# Reshaping a helical minibinder against CheX

The target was the chemotaxis protein CheX from Oligoflexus, or possibly one domain of it: MAIERASLVLESLSALNEAVQDTLETLTYKEALPVDAASIASLRAPYYITTVAVNRPYTGVIRLKIGRDLAIGLVGSMLGSPQPIEEAWVHDGLSELVNTIGGRILAHLVDAYSSFDLGIPETLFVEKEAGPAEGVLIRQIYAVDESSIELELEFKKARAA

The starting design was a 63-residue minibinder: DFREILKFLVRVIAEQIGIDIEVDDDEEFIIQKILFEMNEYKKKYGRPFEFSSVREKLEKEFS

The two are predicted to dock like this:
């Protein structure tokens, strides 16, 4: 059980790492490099949070945290626009990023099944921290340009979904 | 113990890529270090790290 759980964690980390790097490179033409949490501080507000629910085969969430300036830059790259991006376009772009990342992660994890169930991504702009985050199973920080993004995975085994 | 297995993995991967890395007792930090090491492994060897490459060592150590 403990060795098999370690295998699942490594497979999830591998899936996350590849999904983030491949998605950033293909959609935004940027490199995402994992960094040691001891080497770089977590993002501080203000930032965007984009969340998508995982409904099958697990119950949980995938969250992307990203600062405003980097979010605008990445979405601008996705759209091929040199002009400032409207807030709604930032939300749509972040939704596409999280949906693509989430789909790639789950496709890796459910290779014996033909389907998985992701909800609709929702984006919020967080201006002030409420307090320390709890319940996150996996949190990874990636260096992108001169800033960073955070990916959080919180999976629970589905009960009666 | 799951945490001890993860700490062992940090050390084994660090040895394969030739780096010194401190092993925390906080499970979240241990997982983040594993992901960092897996990326450094891919940079160094041009291929992703595979759990199968260390499964036998783990089974010997923790069986």
């Amino acid at each position: 059980m403990a060795i098999e759980r370690a295998s699942l964690v490594l497979e999830s980390l591998s899936a996350l790492n590849e999904a983030v790097q491949d998605t950033l490179e293909t959609l935004t033409y940027k490199e995402a490099l994992p960094v040691d949490a001891a080497s770089i501080a977590s993002l501080r507000a203000p930032y965007y949070i984009t969340t998508v629910a995982v409904n099958r085969p697990y119950t949980g969430v995938i969250r992307l945290k990203i600062g405003r300036d980097l979010a605008i830059g990445l979405v601008g790259s996705m759209l091929g626009s040199p002009q400032p991006i409207e807030e709604a376009w930032v939300h749509d772009g972040l939704s596409e990023l999280v949906n693509t990342i989430g789909g790639r992660i789950l496709a890796h994890l459910v290779d014996a099944y033909s389907s998985f169930d992701l909800g609709i991504p929702e984006t919020l702009f967080v201006e002030k921290e409420a307090g320390p985050a709890e319940g996150v199973l996996i949190r990874q920080i990636y260096a992108v340009d001169e800033s960073s993004i955070e990916l959080e995975l919180e999976f629970k085994k589905a009960r009666a979904a | 113990d799951f945490r001890e297995i993860l700490k062992f993995l940090v050390r084994v991967i660090a040895e394969q890529i030739g780096i010194d890395i401190e092993v925390d007792d906080d499970e979240e930090f241990i997982i983040q270090k594993i992901l960092f090491e897996m990326n450094e492994y891919k940079k160094k060897y041009g291929r992703p790290f595979e759990f199968s490459s260390v499964r036998e060592k783990l089974e010997k150590e923790f069986s």

The site combined a helical face near the target's N-terminus, a loop from Leu33 to Ala38, and a strand around Arg139. The binder's first and third helices met the start of that face, while its second helix reached across to the loop and strand. All structures and binding outcomes described here were computed, and none was measured in an experiment.

## The helical face and the strand

The first variant, F2L with F36Y, was a much poorer predicted binder than the starting design. Binder Phe2 had rested on target Arg5, Ala6 and Val9, while Phe36 only grazed the target's Asp36. No reliable pose emerged, so the contacts could not explain the loss.

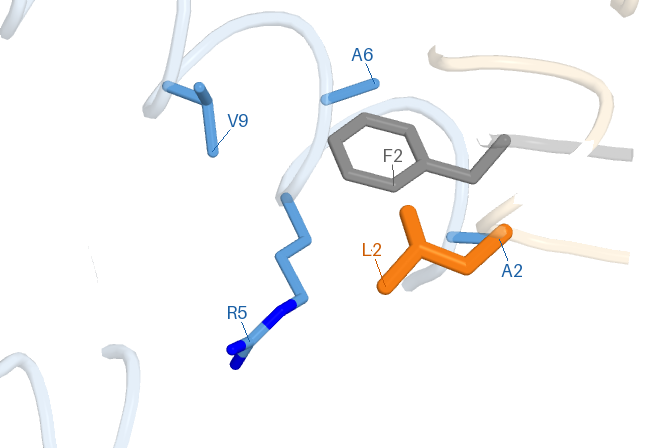
F2L beside target Arg5, Ala6 and Val9, with the old side chain in gray, the new one in orange and target residues in blue. Here and below, any dashes link polar atoms that lie close in one sampled model; some don't hold up in repeat predictions, and the text doesn't count them.

With E28D, Q32D and F49Y, the modelled interaction got far weaker. Binder Glu28 had formed a salt bridge with target Arg139, Gln32 had hydrogen-bonded to that residue's backbone, and Phe49 had covered target Leu10. The shorter aspartates may have fallen short of the strand, though the variant's placement was too uncertain to tell.

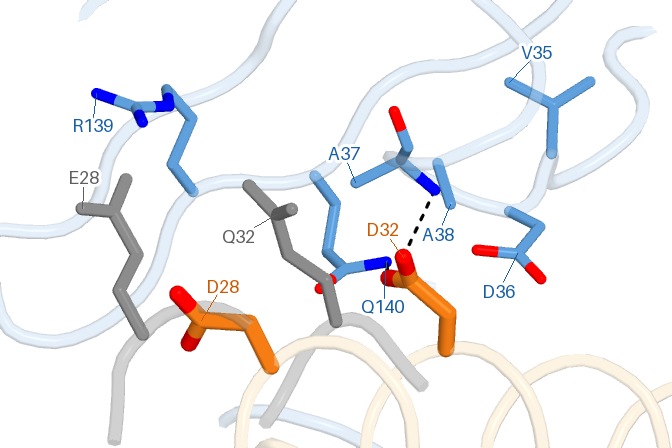
Q32D and E28D near target Asp36, Ala37 and Arg139.

Combining I5L, L9R and E28R was predicted to be deleterious. Binder Ile5 had touched target Ala2 and Ile3, and Leu9 had met Leu10. The model gave no dependable arrangement, but arginine would plausibly suit neither the greasy target Leu10 nor the positive Arg139.

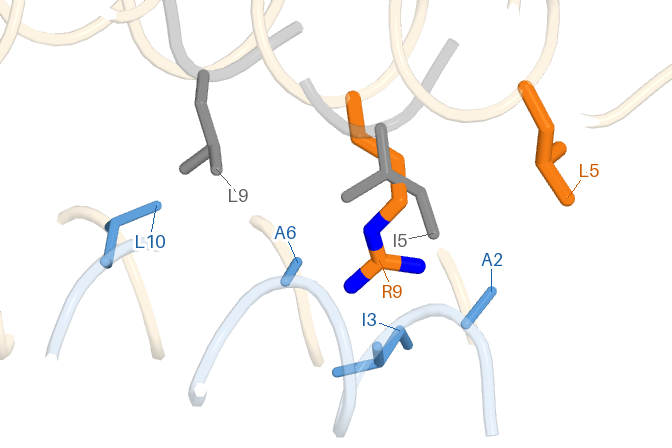
L9R and I5L, laid onto the earlier design's pose, near target Ala2, Ile3, Ala6 and Leu10.

L6K, F36M and L58I together weakened predicted binding sharply, and the starting design remained the current lead. The original residues had only brushed target Ala6, Asp36 and Ile3, respectively. Lysine might have disturbed the binder's own hydrophobic packing, but without a trustworthy pose that remained a guess.

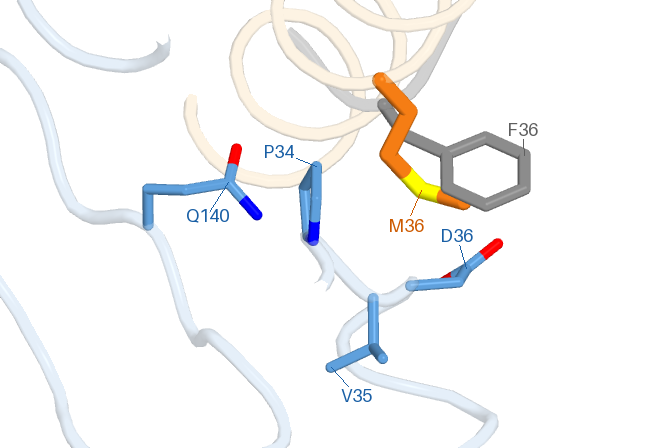
F36M beside target Pro34, Val35 and Asp36.

## The middle of the second helix

Next came L35G with N39F, and the modelled interaction got much stronger. Binder Leu35 had sat against target Leu13, Asn17, Pro34 and Gln140; glycine instead made a backbone hydrogen bond to Asn17. Phe39 traded the asparagine's hydrogen bond with target Gln21 for packing on Leu33, while still touching Pro34. Binder Lys42 also gained a salt bridge to target Glu18.

Glycine usually destabilizes a helix, but here removing a side chain may have let the helix settle closer to the target. Both substitutions were carried forward in the current lead.

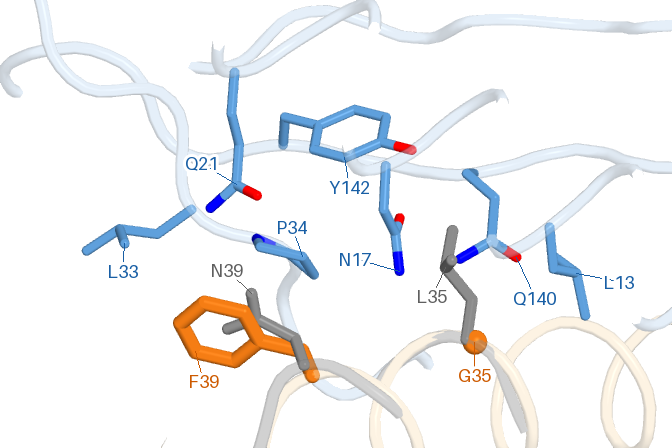
L35G and N39F among target Leu13, Asn17, Gln21, Leu33 and Pro34.

## The binder's ends and the target's loop

F2L, Q32N and S63N made a poorer predicted binder. Binder Leu2 kept target Arg5 and Ala6 but lost Ala2, and the shorter Asn32 hydrogen-bonded to the backbone of target Ala37 instead of Arg139. Position 63 had no lasting contact either way. Binder Leu6 picked up target Ala6 and Val9 while Met38 lost Leu13, leaving no clear culprit.

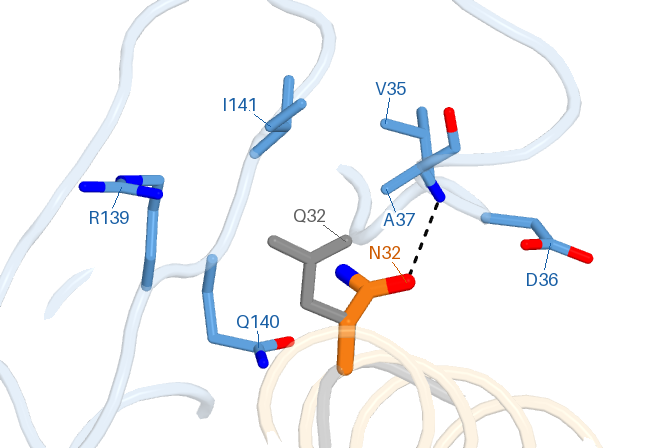
Q32N between target Ala37 and Arg139.

Grouping F2L with I17V and L58V was predicted to be beneficial. Binder Leu2 again lay on target Arg5 and Ala6, and Val58 packed against target Ile3, which the leucine had hardly reached. Position 17 stayed off the interface. Binder Leu6, Glu28 and Phe29 gained packing on target Ala6, Arg139 and Ala38, respectively, suggesting a snugger overall fit. No single substitution could be credited, and all three entered the current lead.

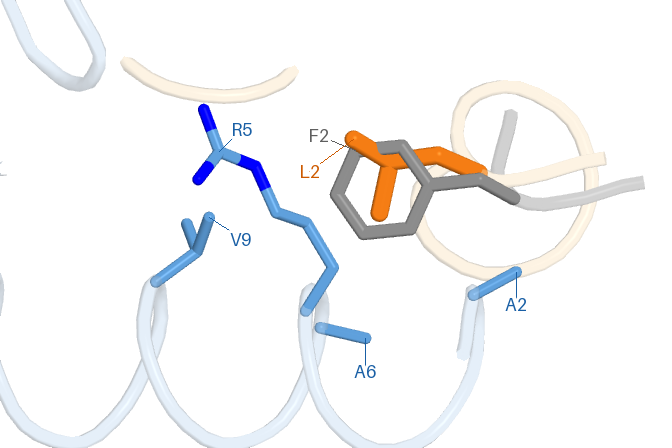
F2L near target Ala2, Arg5, Ala6 and Val9.

Q32N with F36Y was predicted to be neutral and was not kept. Binder Asn32 again moved its hydrogen bond from the target's Arg139 backbone to Ala37, and Tyr36 lay on target Val35 and Asp36 as phenylalanine had, although Phe29 lost Ala38. Either amide apparently could find a backbone partner. Both substitutions had appeared in earlier setbacks, a reminder of how little a combination says about each member.

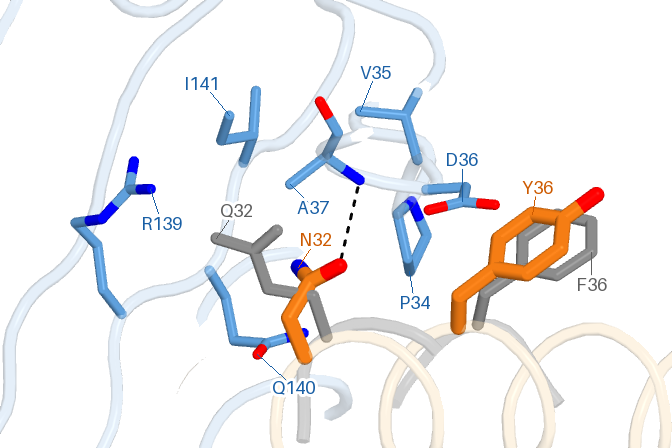
Q32N and F36Y near target Val35, Asp36, Ala37 and Arg139.

Predicted binding fell steeply with F29L, G35L and F39N. Binder Leu29 lost the phenylalanine's hold on target Ala37 and Ala38. Leu35 touched target Leu13 and Gln140 but gave up the backbone bond to Asn17, and Asn39 merely skimmed Asn17 instead of covering Gln21, Leu33 and Pro34. Undoing the earlier pair probably contributed, though F29L confounded the comparison.

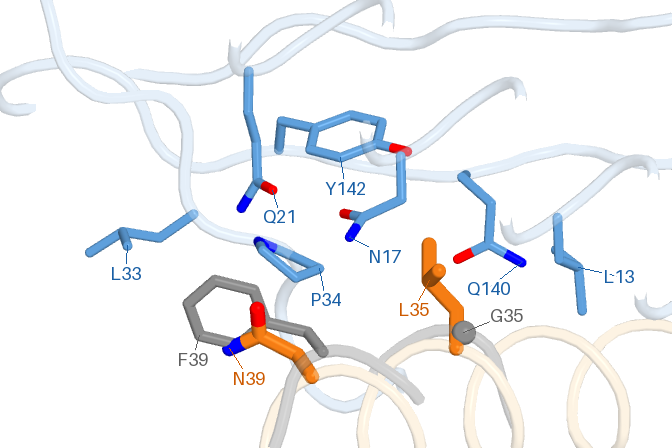
G35L and F39N among target Leu13, Asn17, Gln21, Pro34 and Gln140.

K33R and F36Y left the modelled interaction about unchanged. Binder Arg33 preserved the lysine's salt bridge to target Asp36, and Tyr36 preserved the packing on Val35 and Asp36. Like-for-like chemistry seemed sufficient along this loop, even though binder Glu28 and Phe29 lost some packing.

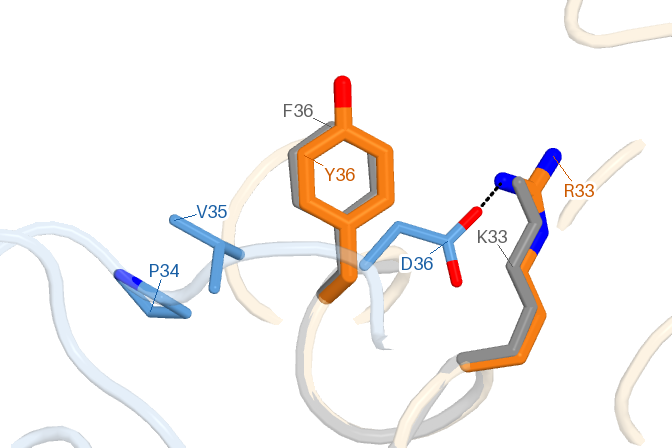
F36Y and K33R beside target Pro34, Val35 and Asp36.

The variant carrying E28Q, F39N and K42R was also an equivalent predicted binder, so the current lead stood. Binder Gln28 replaced the salt bridge with hydrogen bonds to the backbone of target Val136, Leu137 and Arg139. Asn39 touched target Pro34 and hydrogen-bonded to Gln21, while Arg42 left Glu18 for Gln21.

The new hydrogen bonds may have offset the lost contacts. Since Phe39 was dispensable in this setting, Gly35 looked the likelier source of the earlier large gain.

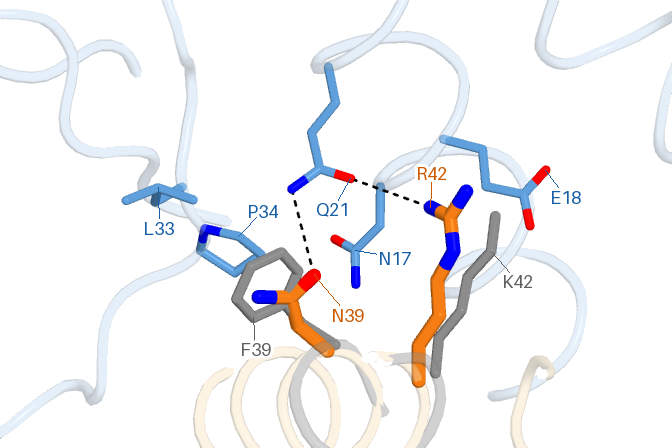
F39N and K42R near target Glu18, Gln21, Leu33 and Pro34.

## Around target Leu10 and Leu13

L6I with I34W was predicted to be strongly deleterious. Binder Ile6 added target Val9 to its Ala6 contact, and Trp34 met Leu10 and Leu13 just as isoleucine had. Other contacts appeared around target Ile3 and Ala6, but binder Glu28, Phe29 and Ile31 lost packing on Arg139, Ala38 and Val9, respectively. The bulky indole may have tilted the binder away from the loop and strand.

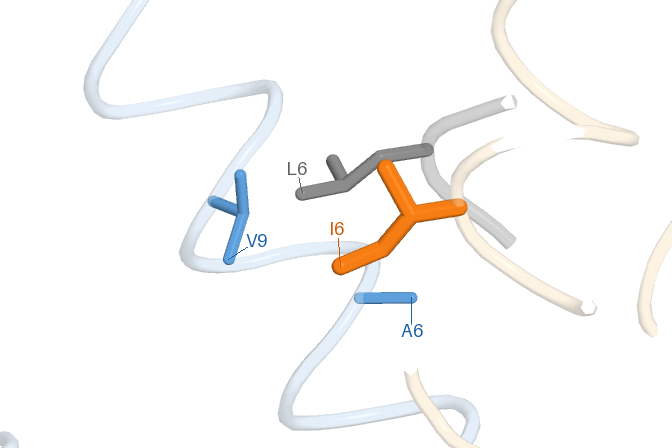
L6I near target Ala6 and Val9, with the old binder laid onto the new pose.

The modelled interaction got much weaker with G35N and F51H. Binder Gly35 had offered its backbone to target Asn17, and Phe51 had spanned Ile3, Ser7 and Leu10. No convincing complex was found. Crowding at position 35 or a polar ring on a largely hydrophobic patch could each have been responsible.

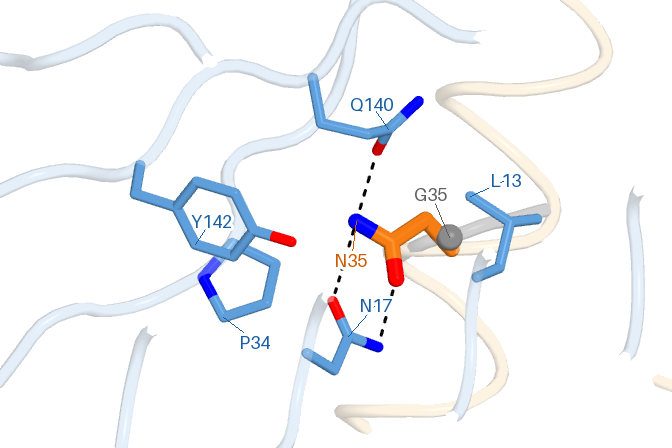
G35N among target Leu13, Asn17, Pro34 and Gln140.

L9A, F36Y and F51L gave a far poorer predicted binder. Binder Ala9 scarcely reached target Leu10, and Leu51 gave up Ile3 and Ser7 to sit on Leu10 and Glu11. Binder Phe49 and Val58 lost their packing, and Arg55 switched from target Glu4 to Glu11. Tyr36 kept its loop contacts, added target Pro34 and had been tolerated before, so the shrunken side chains around Leu10 were the likelier cause.

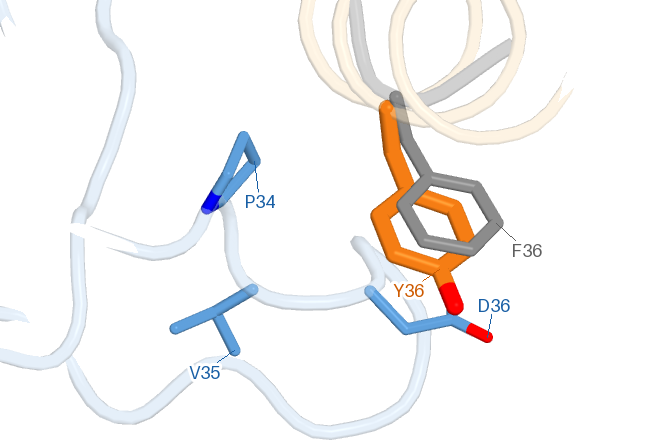
F36Y beside target Pro34, Val35 and Asp36.

## Along the loop and back to the helical face

D1M, F36E and F39N were together predicted to be deleterious. Binder Met1 packed on target Ala2, while Asn39 kept Pro34 and hydrogen-bonded to Asn17 but lost Gln21 and Leu33. Glu36 reached the target's Ala37 backbone, yet abandoned Val35 and placed a negative charge beside Asp36. That repulsion may have outweighed the gains, and binder Ile31 also slipped off target Leu13.

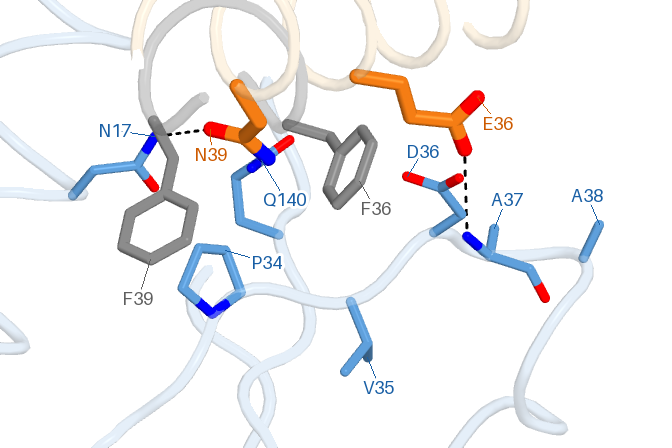
F36E and F39N near target Asn17, Pro34, Asp36 and Ala37.

With G35A, F39T and F51V, predicted binding dropped a long way. Binder Ala35 lost the backbone bond and only grazed target Leu13, Asn17 and Gln140, while Thr39 retained just Pro34. Val51 shifted to target Leu10 and Glu11, and Arg55 paired with Glu11, echoing the F51L variant. The repetition suggested that the large ring helped hold the third helix in register.

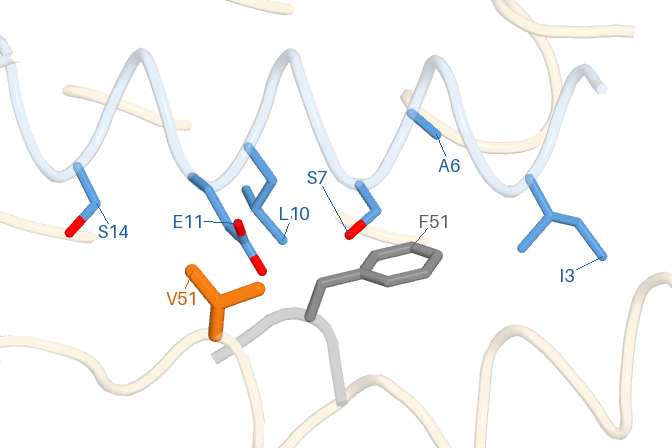
F51V near target Ile3, Ser7, Leu10 and Glu11.

The pair I5A and F29D weakened the modelled interaction severely. Binder Ile5 had covered target Ala2 and Ile3, and Phe29 had covered Ala37 and Ala38. The variant could not be placed reliably, but it removed hydrophobic surface at both ends of the site, a plausible reason for the drop.

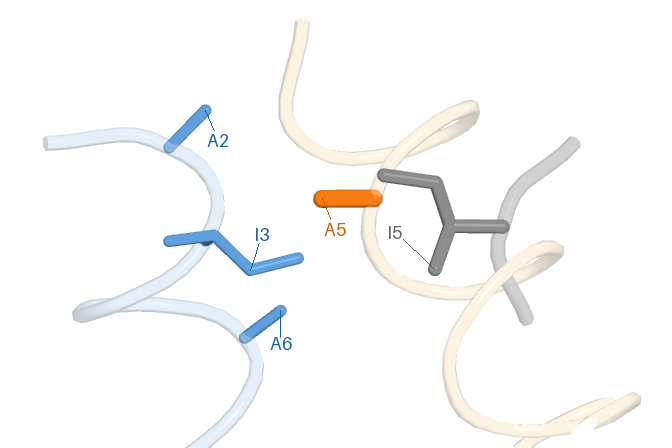
I5A beside target Ala2, Ile3 and Ala6.

D1Y, L6A and I34V produced a much poorer predicted binder. Binder Asp1 had only brushed target Ala2, whereas Leu6 had rested on Ala6, and Ile34 on Leu10 and Leu13. The smaller replacements may have left gaps, though there was no credible pose to check.

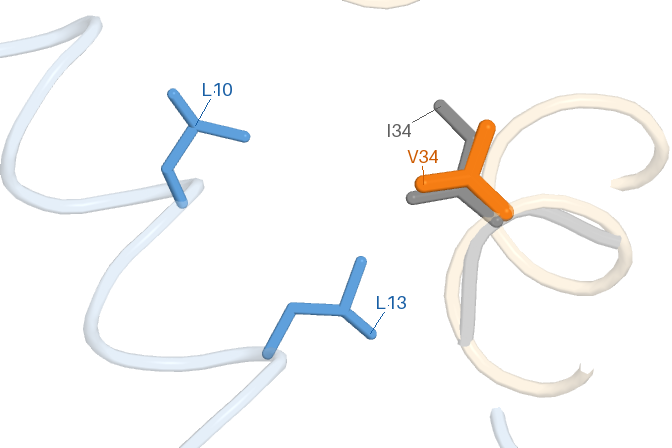
I34V beside target Leu10 and Leu13.

## The whole interface

The best design carried F2L, I17V, L35G, N39F and L58V, and was a far better predicted binder than the start, with a confidently modelled interface: DLREILKFLVRVIAEQVGIDIEVDDDEEFIIQKIGFEMFEYKKKYGRPFEFSSVREKVEKEFS

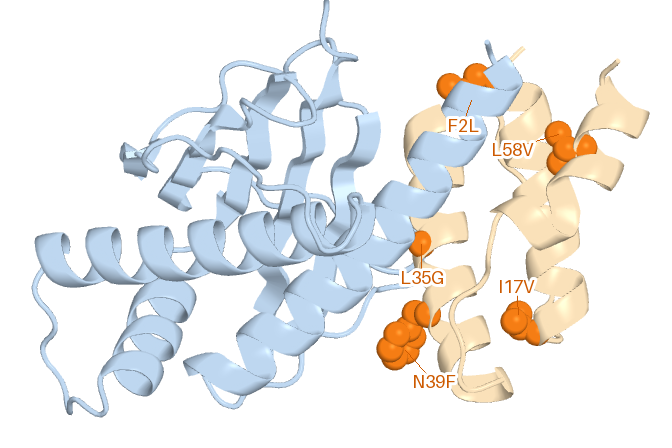
The final complex, with the target in pale blue, the binder in pale orange and the side chains that differ from the start as orange spheres.

The predictions favored well-fitted hydrophobic cover over the target's helical face, from Ile3 to Leu13. Binder Leu2, Ile5, Leu6, Leu9, Ile31, Ile34, Met38, Phe49, Phe51 and Val58 supplied it. Beside target Asn17, they favored glycine at binder position 35, apparently to bring the backbone within hydrogen-bonding reach.

Along the target's loop, the models preferred phenylalanine at binder position 29, phenylalanine or tyrosine at 36, and a positive residue at 33 facing Asp36. The polar rim looked more forgiving: glutamate or glutamine at 28, either amide at 32, phenylalanine or asparagine at 39, and lysine or arginine at 42 all appeared in comparably ranked designs.

Because substitutions always came in groups, the cautions remain inferences. The predictions argued against a side chain at binder position 35, either tryptophan or valine at 34, shrinking the hydrophobic residues at 5, 6, 9, 29 or 51, putting charges into the hydrophobic face, and placing like charges opposite target Asp36 or Arg139.